# Shaping a minibinder against a Rae1 homolog

A methionine lies on a strand of the target, offering a flexible, oily side chain amid valines, a phenylalanine and scattered charges. The target is the Rae1 protein homolog from Osteoglossocephalai, possibly a single domain of it, and its partner is a 64-residue minibinder. Nothing here is measured in a lab: structures and outcomes alike are computed.

Target sequence: MSLFGANTGFGTGGTGVFGSTTTDSHNPMKDVEVTSPPDDSISCLAFSPPTMPGNFLIGGSWANDVRCWEVQDNGQTVPKAQQMHTGPVLDACWSDDGSKVFTASCDKTAKMWDLNSNQAMQIAQHDGPIKAIHWIKAPNYSCIMTGSWDKTLKFWDTRSPNPMMSLQMPERCYCADVVYPMAVVATAERGLIVYQLENQPSEFRRIDSPLKHQVNRLK

Starting binder: GPRYFQLELSITNPGNPDDVRVRDFASDDMEELVDDIEEFVDEIDEEDENKSDDDPFEIKIKLR

Predicted starting complex, target first:
């Protein structure tokens, strides 16, 4: 059972209140589209991979929490679990088999969240907010990629506290996406950096330069 | 082969939310894909210079 391995995934002995659990709601299809807390608090969403039975949604917030809902066939959501960072959550992703959730935060950390045990542990550290987080499944390795406002792109083996690799970028990470064997990072100052991920990650090419704008004025 | 790179760039202007530019790129060759993206970015930079010196653009990326 890839959903929750134990009956104890939720804390009932205290303060585990889901704002989206105003479950008296009778709006099944609209609830699917608005399954999270009020829109000003939501920073990221991540749907579970299709390899899992069932459908799950992870929502991160500006209020430092990460929540998991089950999305039922009729569009209704059922709260399943939650976790906390000590700063706003900026991105989230799933492992390819759906067994783990990864979250990245303004608190400069990323966490790995095991939904079966509802245990989370820090697996990444940067010197600034982590803006992007992606799971990479390659034929010969698996890792987490983290892009940060500290102008670094780091790759982590979740079994080790130190990064496998740390790459410098010319500016802070704005956003990123990954489809093996390619990753692309957009940086501040209109930068785009393409990485290749075969065997190990490396920079393939930097597109865009701020200097191109100034040359055009001399024509 | 099965390697086929697809990328969507969305470029938005915070000062003019109606100014949204979306371009799709596809190739079975990563270098060709990146060359095409760079050409598109150069076109945007030239348009931006003609309109304003300081218009910031936001870039969003989606790989497929």
């Amino acid at each position: 059972m890839s959903l929750f391995g134990a009956n104890t995934g939720f804390g009932t002995g205290g303060t585990g209140v889901f704002g989206s659990t105003t479950t008296d709601s009778h709006n099944p299809m609209k609830d699917v589209e608005v399954t999270s807390p009020p829109d000003d608090s939501i920073s990221c969403l991540a749907f579970s991979p299709p390899t899992m039975p069932g459908n799950f949604l992870i929502g991160g917030s500006w209020a430092n929490d990460v929540r998991c809902w089950e999305v039922q066939d009729n569009g209704q959501t059922v709260p399943k679990a939650q976790q906390m960072h000590t700063g706003p959550v900026l991105d989230a992703c799933w492992s390819d088999d759906g067994s783990k959730v990864f979250t990245a935060s303004c608190d400069k950390t990323a966490k790995m969240w095991d939904l079966n045990s509802n245990q989370a542990m820090q697996i990444a550290q940067h010197d600034g907010p982590i803006k992007a987080i992606h799971w990479i499944k390659a034929p010969n390795y698996s890792c987490i990629m983290t892009g940060s406002w500290d102008k670094t792109l780091k790759f982590w083996d979740t079994r080790s506290p130190n990064p496998m690799m740390s790459l410098q970028m010319p500016e802070r990470c704005y956003c990123a996406d990954v489809v093996y064997p390619m990753a692309v990072v957009a940086t501040a100052e209109r930068g785009l950096i393409v990485y290749q991920l075969e065997n190990q990650p490396s920079e393939f090419r930097r597109i865009d330069s701020p200097l191109k704008h100034q040359v055009n004025r001399l024509k | 082969g099965p390697r086929y790179f697809q990328l969507e760039l969305s470029i938005t202007n915070p000062g003019n939310p109606d100014d949204v530019r979306v371009r799709d790129f596809a190739s079975d060759d990563m270098e060709e894909l990146v060359d095409d993206i760079e050409e598109f970015v150069d076109e945007i930079d030239e348009e931006d210079e003609n309109k304003s010196d300081d218009d910031p653009f936001e870039i969003k990326i989606k790989l497929r």

That methionine is Met182. Every residue numbered above 170 belongs to the target, and those up to 64 belong to the binder. Each step changes the parent sequence, meaning the best design so far, and is compared with it.

## F5Y + E38I + D42F + D55Y

On the binder's first strand, Phe5 rests on Pro181 and Met182. Helical Glu38 pairs with Arg205 and touches Ile207, while Asp42 has no steady partner. Loop residue Asp55 makes a backbone hydrogen bond to Arg190. In the model, do these changes tighten or loosen the complex?

They loosen it, so the parent sequence stays. Tyr5 keeps only Pro181, Ile38 keeps only Ile207, Phe42 reaches Pro210, and Tyr55 lies against Arg190. The binder shifts, bringing its Lys51 near the similarly charged Arg190. Lost polar bonds and repulsion may outweigh the added packing, though no single change can be blamed.

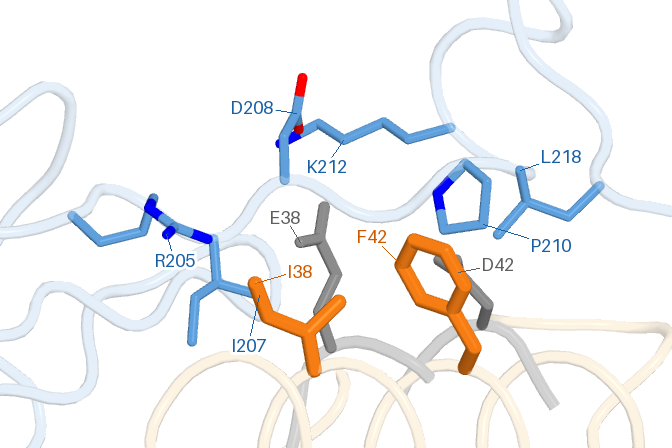
E38I and D42F near Arg205, Ile207 and Pro210, with old side chains gray, new ones orange and target residues blue. These views use one predicted model apiece and draw its polar contacts as dashes; the text counts only contacts that most of the models share.

## M30I

Met30, on the helix, lies across Met182, Gln196 and Phe204. What is the expected effect of isoleucine here?

Binding is likely impaired, and the change is dropped. Ile30 retains Met182 and Phe204 but loses Gln196. The shorter, branched side chain probably cannot span this patch as methionine does.

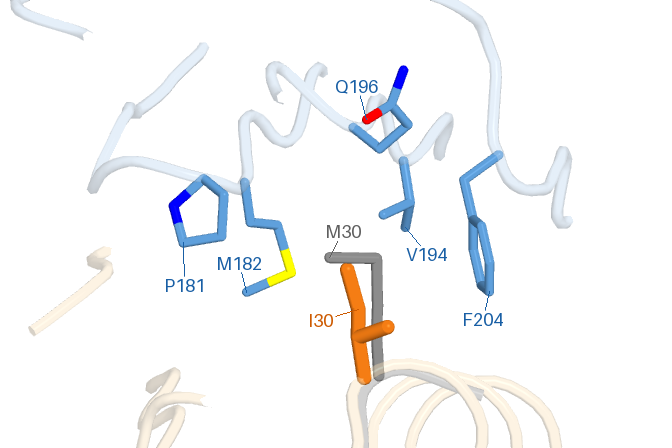
M30I beside Met182, Gln196 and Phe204.

## E31V + D45L + E46Q + D48I

Along the helix, Glu31 grazes Phe204 and Arg205, Glu46 has no lasting contact, and Asp45 and Asp48 both form salt bridges with Arg190. Would you expect the binder to stick better after these changes?

No, predicted binding is worse, and the parent sequence stands. Val31 remains peripheral, and Leu45, Gln46 and Ile48 find no steady partners. Leaving Arg190 without either acid is a plausible cause, although this step does not isolate it.

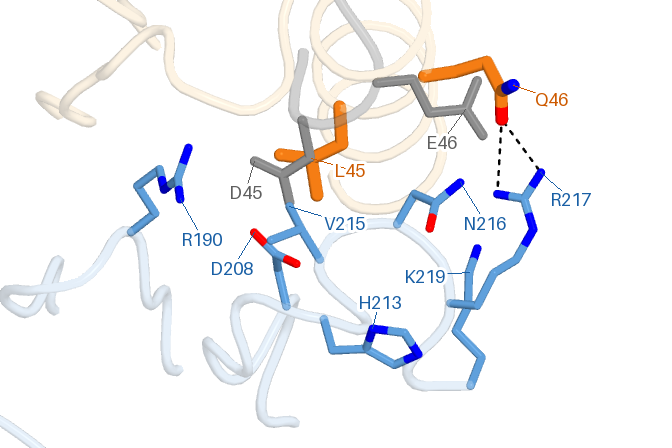
D45L and E46Q, with Arg190, Asp208 and His213.

## E49Y + I61Y

Helical Glu49 only brushes Asn216. Ile61, on the third strand, nestles among Cys175, Val184, Val185, Ala186 and Leu192. Tighter or looser predicted binding with two tyrosines?

Neither, really, so the parent sequence is retained. Tyr49 meets Gln214, while Tyr61 holds only Ala186 and Leu192, and the binder's Ile59 leaves Ala186. A gain at one site may offset a loss at the other, or both changes may matter little.

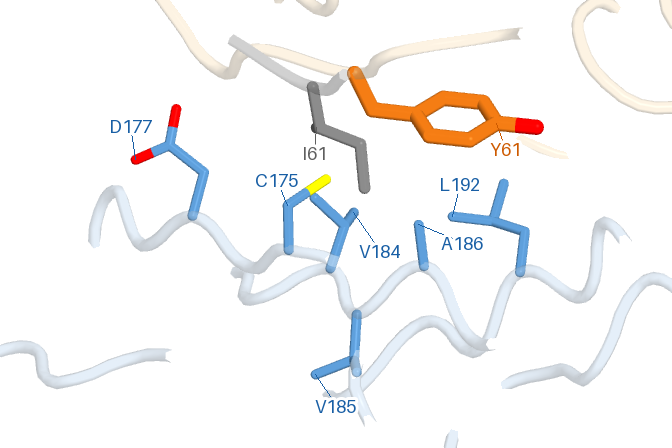
I61Y among Cys175, Val184, Ala186 and Leu192.

## I61T

Ile61 still occupies that largely nonpolar patch around Val184 and Ala186. Does threonine tighten or loosen the modelled complex?

It loosens the complex and is set aside. Thr61 hydrogen-bonds to Asp177 but gives up the nonpolar contacts. The binder moves, and its Leu63 loses a backbone bond to Asp177. A small polar residue seems a poor substitute for a side chain that covers this surface.

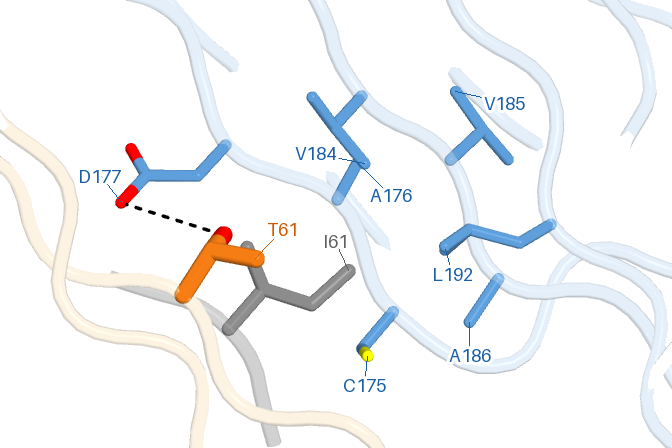
I61T with Cys175, Asp177, Val184 and Ala186.

## E38W + R64K

Glu38 bridges to Arg205 and leans on Ile207, while terminal Arg64 just skims Val179. How is this pair expected to compare with the parent sequence?

It likely binds less well and is not kept. Trp38 contacts Ile207 and Asp208 but cannot make the salt bridge, and Lys64 stays marginal. The missing charge pair is the likelier explanation, though the changes are not separated.

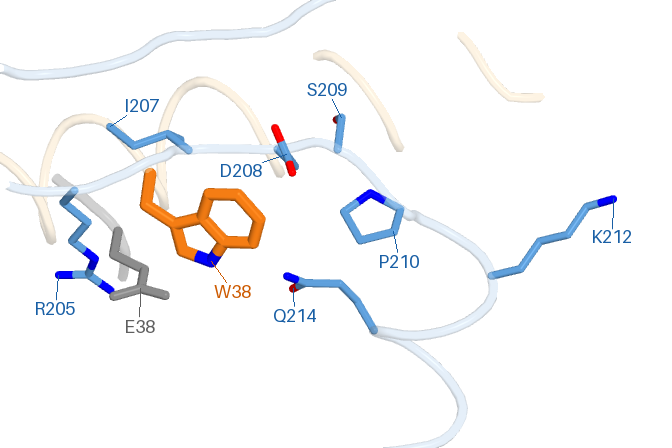
E38W near Arg205, Ile207 and Asp208.

## I59Q

Ile59, on the third strand, sits against Ala186. Is glutamine predicted to make the binder stick better?

No, it makes modelled binding worse, so isoleucine stays. Gln59 only grazes Tyr174, Cys175 and Gln214. The binder repositions, parting its Phe5 from Met182 and its Leu7 from Val184. A nonpolar side chain here may help seat the whole sheet.

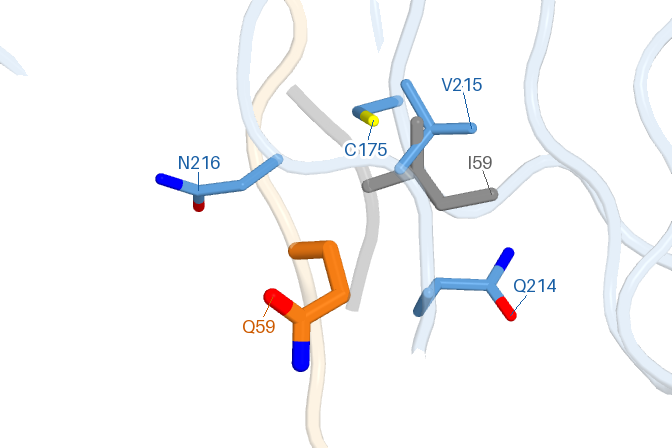
I59Q near Cys175 and Gln214, with the old binder overlaid on the new pose.

## V34P

Val34 points from the helix toward Val194, Phe204, Arg205 and Ile207. Tighter or looser in the model with proline?

Much looser, and the change is discarded. No reliable bound arrangement emerges, so there are no new contacts to read. Proline lacks the backbone amide hydrogen that a helix needs and probably distorts this one where it meets the target.

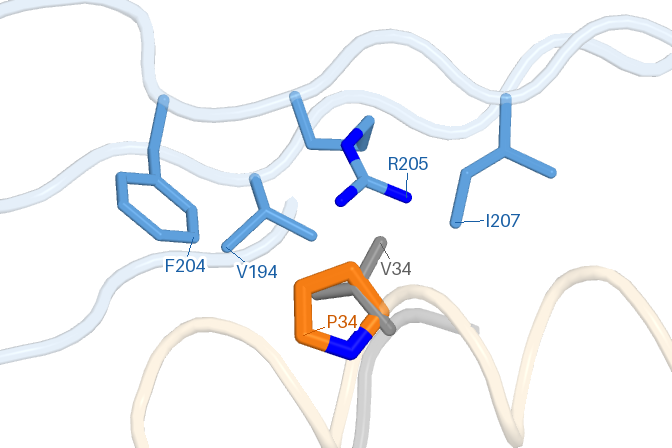
V34P with Val194, Phe204, Arg205 and Ile207.

## F5M + V34W + E38W + L63W

Phe5 covers Pro181 and Met182, Val34 faces the Phe204 patch, and Glu38 pairs with Arg205. On the third strand, Leu63 bonds through its backbone to Asp177 and lies along Asp177 to Val179 and Met182 to Val184. Do these changes tighten or loosen the computed complex?

They loosen it, and none is adopted. Met5 keeps the old partners, Trp34 spreads onto Met182 and Val184, and Trp38 reaches Pro210 without the salt bridge. Trp63 hydrogen-bonds to Asp177 but loses Val178 and Ala183. The binder shifts, suggesting that the combined bulk is hard to accommodate.

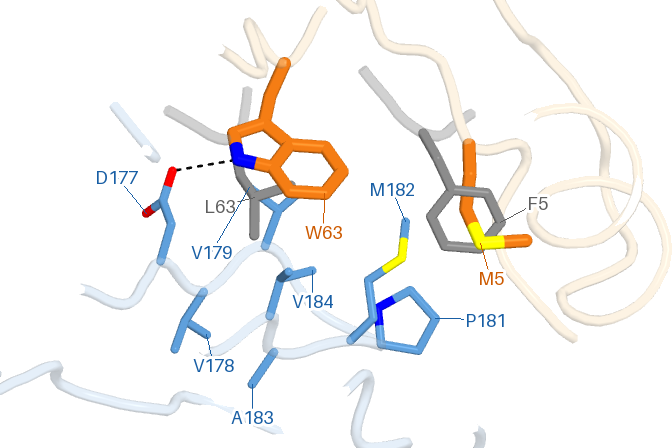
L63W and F5M around Asp177, Pro181, Met182 and Val184.

## I11F

Ile11, on the first strand, makes no consistent contact with the target. What outcome is expected for phenylalanine?

Binding is likely improved, and I11F enters the parent sequence. Phe11 only brushes Leu192, so the contacts hardly explain the gain. The ring might fill space at the interface edge or steady the binder's own fold.

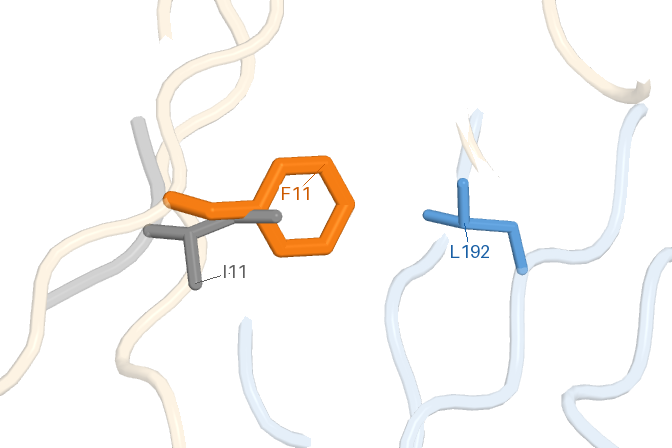
I11F beside Leu192.

## L63A

In the new parent sequence, Leu63 keeps its backbone bond to Asp177 and also touches Val178, Val179, Met182 and Val184. Should alanine make the binder stick better?

No, predicted binding is far worse, and leucine remains. The model cannot place the binder with confidence. Alanine could still make the backbone bond, so the loss points to leucine's side chain as a hydrophobic anchor.

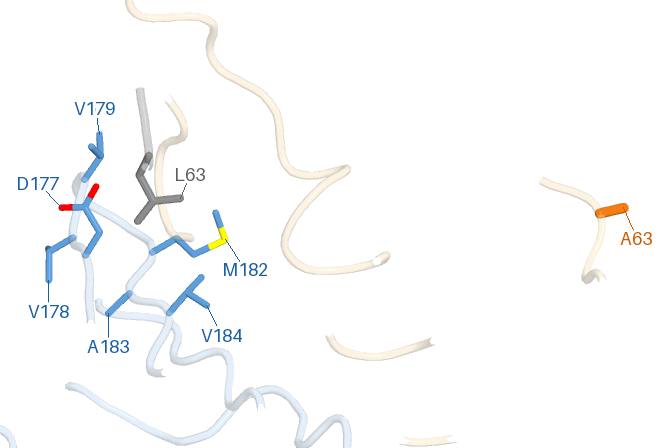
L63A overlaid on the earlier design's pose, with Asp177, Val179, Met182 and Val184.

## F11S + L33Q + V34M + R64T

Phe11 and Arg64 lightly touch Leu192 and Val179, respectively. On the helix, Leu33 presses on Met182 and Val34 meets Val194, Phe204, Arg205 and Ile207. Tighter or looser predicted binding?

Far looser, leaving the parent sequence as it is. No dependable pose is found. Making positions 11 and 33 polar could weaken both fold and interface, and Met34 may crowd its neighbors, but their shares are unknown.

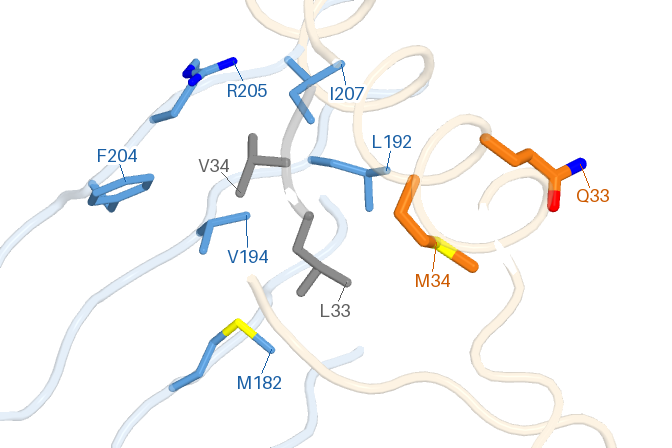
V34M and L33Q overlaid on the earlier design's pose, near Met182, Val194 and Phe204.

## I61W + L63W

Ile61 now touches Cys175, Asp177 and Val184 to Ala186, next to Leu63 in its niche by Val179 and Met182. Do two tryptophans tighten or loosen the modelled complex?

They loosen it greatly and are rejected. Trp61 adds Ala176, and Trp63 keeps most of leucine's partners, yet the binder is displaced. Two large rings probably keep the strand from settling, even though both touch the target.

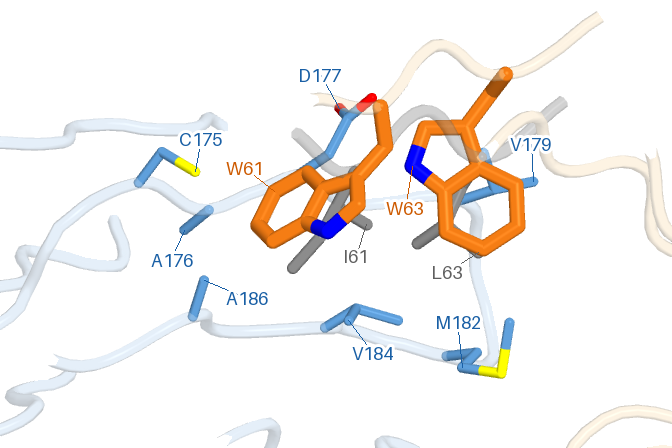
I61W and L63W against Cys175, Asp177, Met182 and Val184.

## L63K

Leu63 lies among Val178, Val179, Met182 and Val184, its backbone bonded to Asp177. What is the expected result of lysine?

Binding is likely weakened, so the change goes no further. Lys63 touches only Val179, the backbone bond disappears, and the binder moves. No salt bridge forms with Asp177. This niche apparently prefers a compact, uncharged side chain.

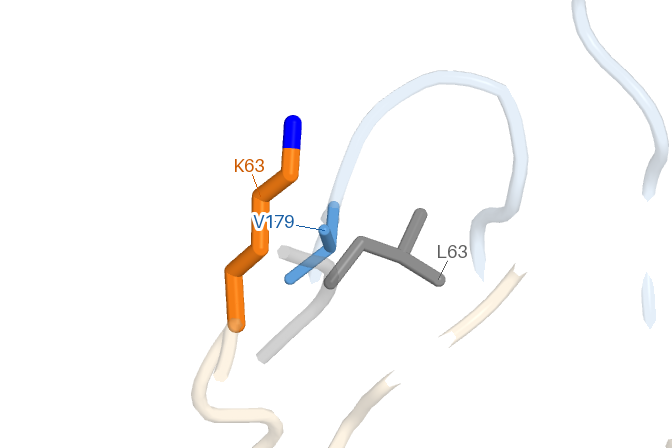
L63K beside Val179, with the old binder overlaid on the new pose.

## Y4K + V34A

Tyr4, in the opening loop, has no stable partner. Val34 contacts Val194, Phe204, Arg205 and Ile207. Would you predict that this pair makes the binder stick better?

Yes, modelled binding improves, and both changes join the parent sequence. Lys4 comes just within reach of Pro181 and Glu198. Ala34 keeps Phe204 and Arg205, while the binder's Met30 gains Val194. Alanine may let the helix settle more snugly, and lysine may be drawn to Glu198, but neither can take sole credit.

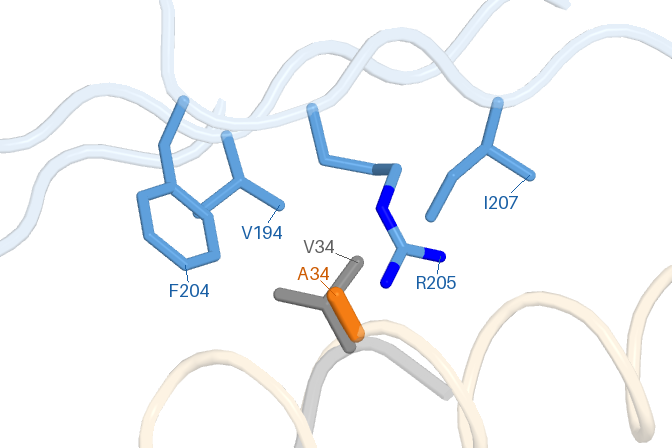
V34A facing Val194, Phe204, Arg205 and Ile207.

## F11Y

Phe11 sits at the fringe of the interface, skimming Leu192. Tighter or looser in the model once its ring gains a hydroxyl?

Looser, so phenylalanine stays. Tyr11 grazes Arg190 instead, and the binder shifts. The hydroxyl may be unwelcome in a nonpolar spot, though such faint contacts leave the reason uncertain.

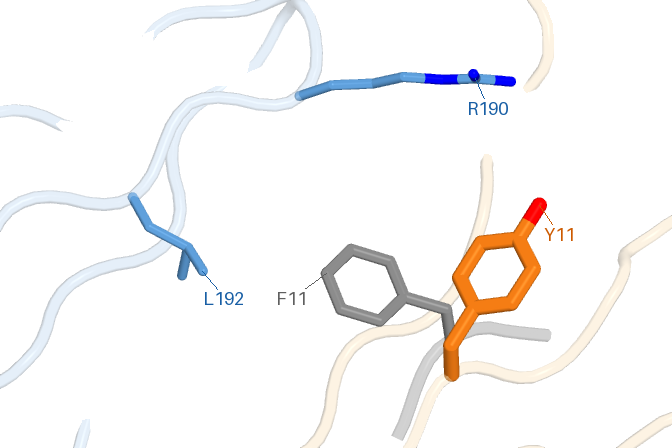
F11Y near Arg190 and Leu192.

## A34E

Ala34 rests against Phe204 and Arg205. Does glutamate tighten or loosen the predicted complex?

It loosens it sharply and is not retained. Glu34 does form a salt bridge with Arg205 and touches Ile207. However, the binder moves, separating its Phe5 from Pro181, Met30 from Gln196 and Glu31 from Phe204. A long, charged side chain in this close-fitting spot probably costs more than the bridge returns.

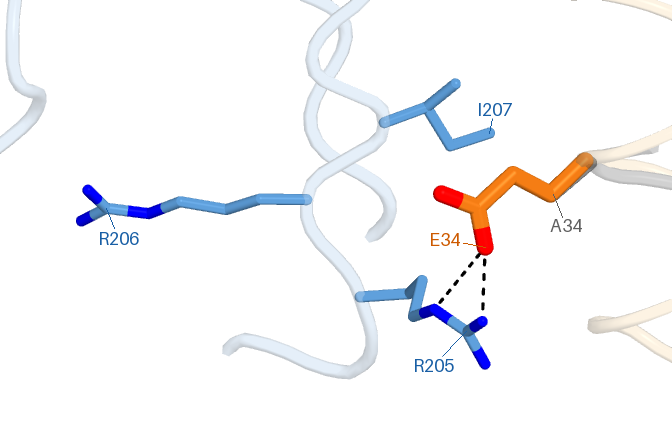
A34E near Arg205 and Ile207, with the old binder overlaid on the new pose.

## F5Y + D48L + D54T + R64F

Phe5 lies on Pro181 and Met182, and Asp48 pairs with Arg190. Loop residue Asp54 has no regular contact, and Arg64 just reaches Val179. How is this set expected to compare with the parent sequence?

Binding is likely improved, and all four changes are carried forward. Tyr5 keeps both partners, Leu48 and Thr54 have no steady ones, and Phe64 remains peripheral. The contacts do not explain the gain. Still, the salt bridge from Asp48 appears dispensable here, where Asp45 continues to pair with Arg190.

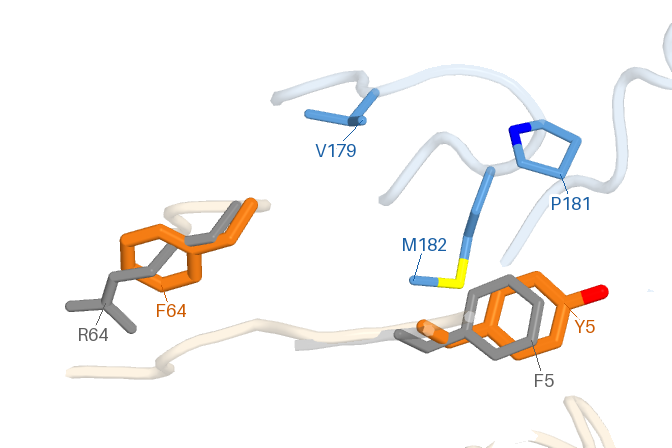
F5Y and R64F with Val179, Pro181 and Met182.

## The resulting design

The best design carries Y4K + F5Y + I11F + V34A + D48L + D54T + R64F. It is predicted to bind far better than the start, with a confidently modelled interface in which Lys4 now forms a salt bridge with Glu198.

Final binder: GPRKYQLELSFTNPGNPDDVRVRDFASDDMEELADDIEEFVDEIDEELENKSDTDPFEIKIKLF

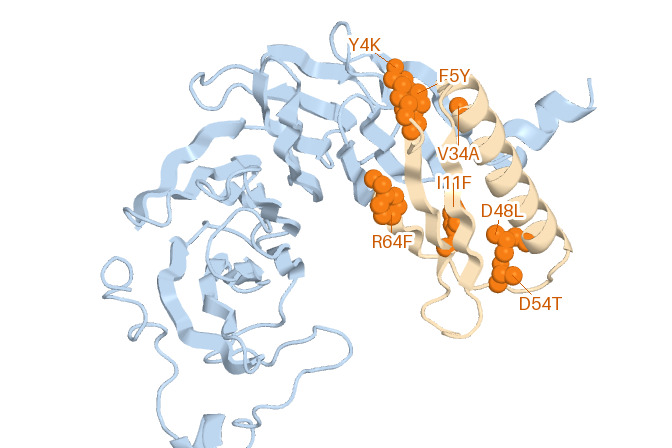
The whole final complex, with the target pale blue, the binder pale orange and side chains that differ from the start as orange spheres.

## What this target wants from a binder

The predictions favor a binder strand bearing medium-sized hydrophobic side chains. Leu63 fits beside Val179, Met182 and Val184 and bonds through its backbone to Asp177. Ile61 and Ile59 extend that cover toward Ala186, although Tyr61 is tolerated alongside Tyr49. On the first strand, the models favor phenylalanine at 11 and accept either phenylalanine or tyrosine over Pro181 and Met182 at 5.

On the helix, they favor a long, flexible Met30, retain Leu33 against Met182, and suit a small nonpolar residue at 34, facing Phe204. Charges belong around this core: Asp35 and Glu38 with Arg205, Asp45 with Arg190, and Lys4 with Glu198. Support for these pairs comes from modelled contacts and combined changes, so it is less direct.

The predictions argue against proline or glutamate at 34, alanine or lysine at 63, glutamine at 59, threonine at 61, and several tryptophans at once. A new hydrogen bond or salt bridge is not expected to help when it unseats the hydrophobic packing around it.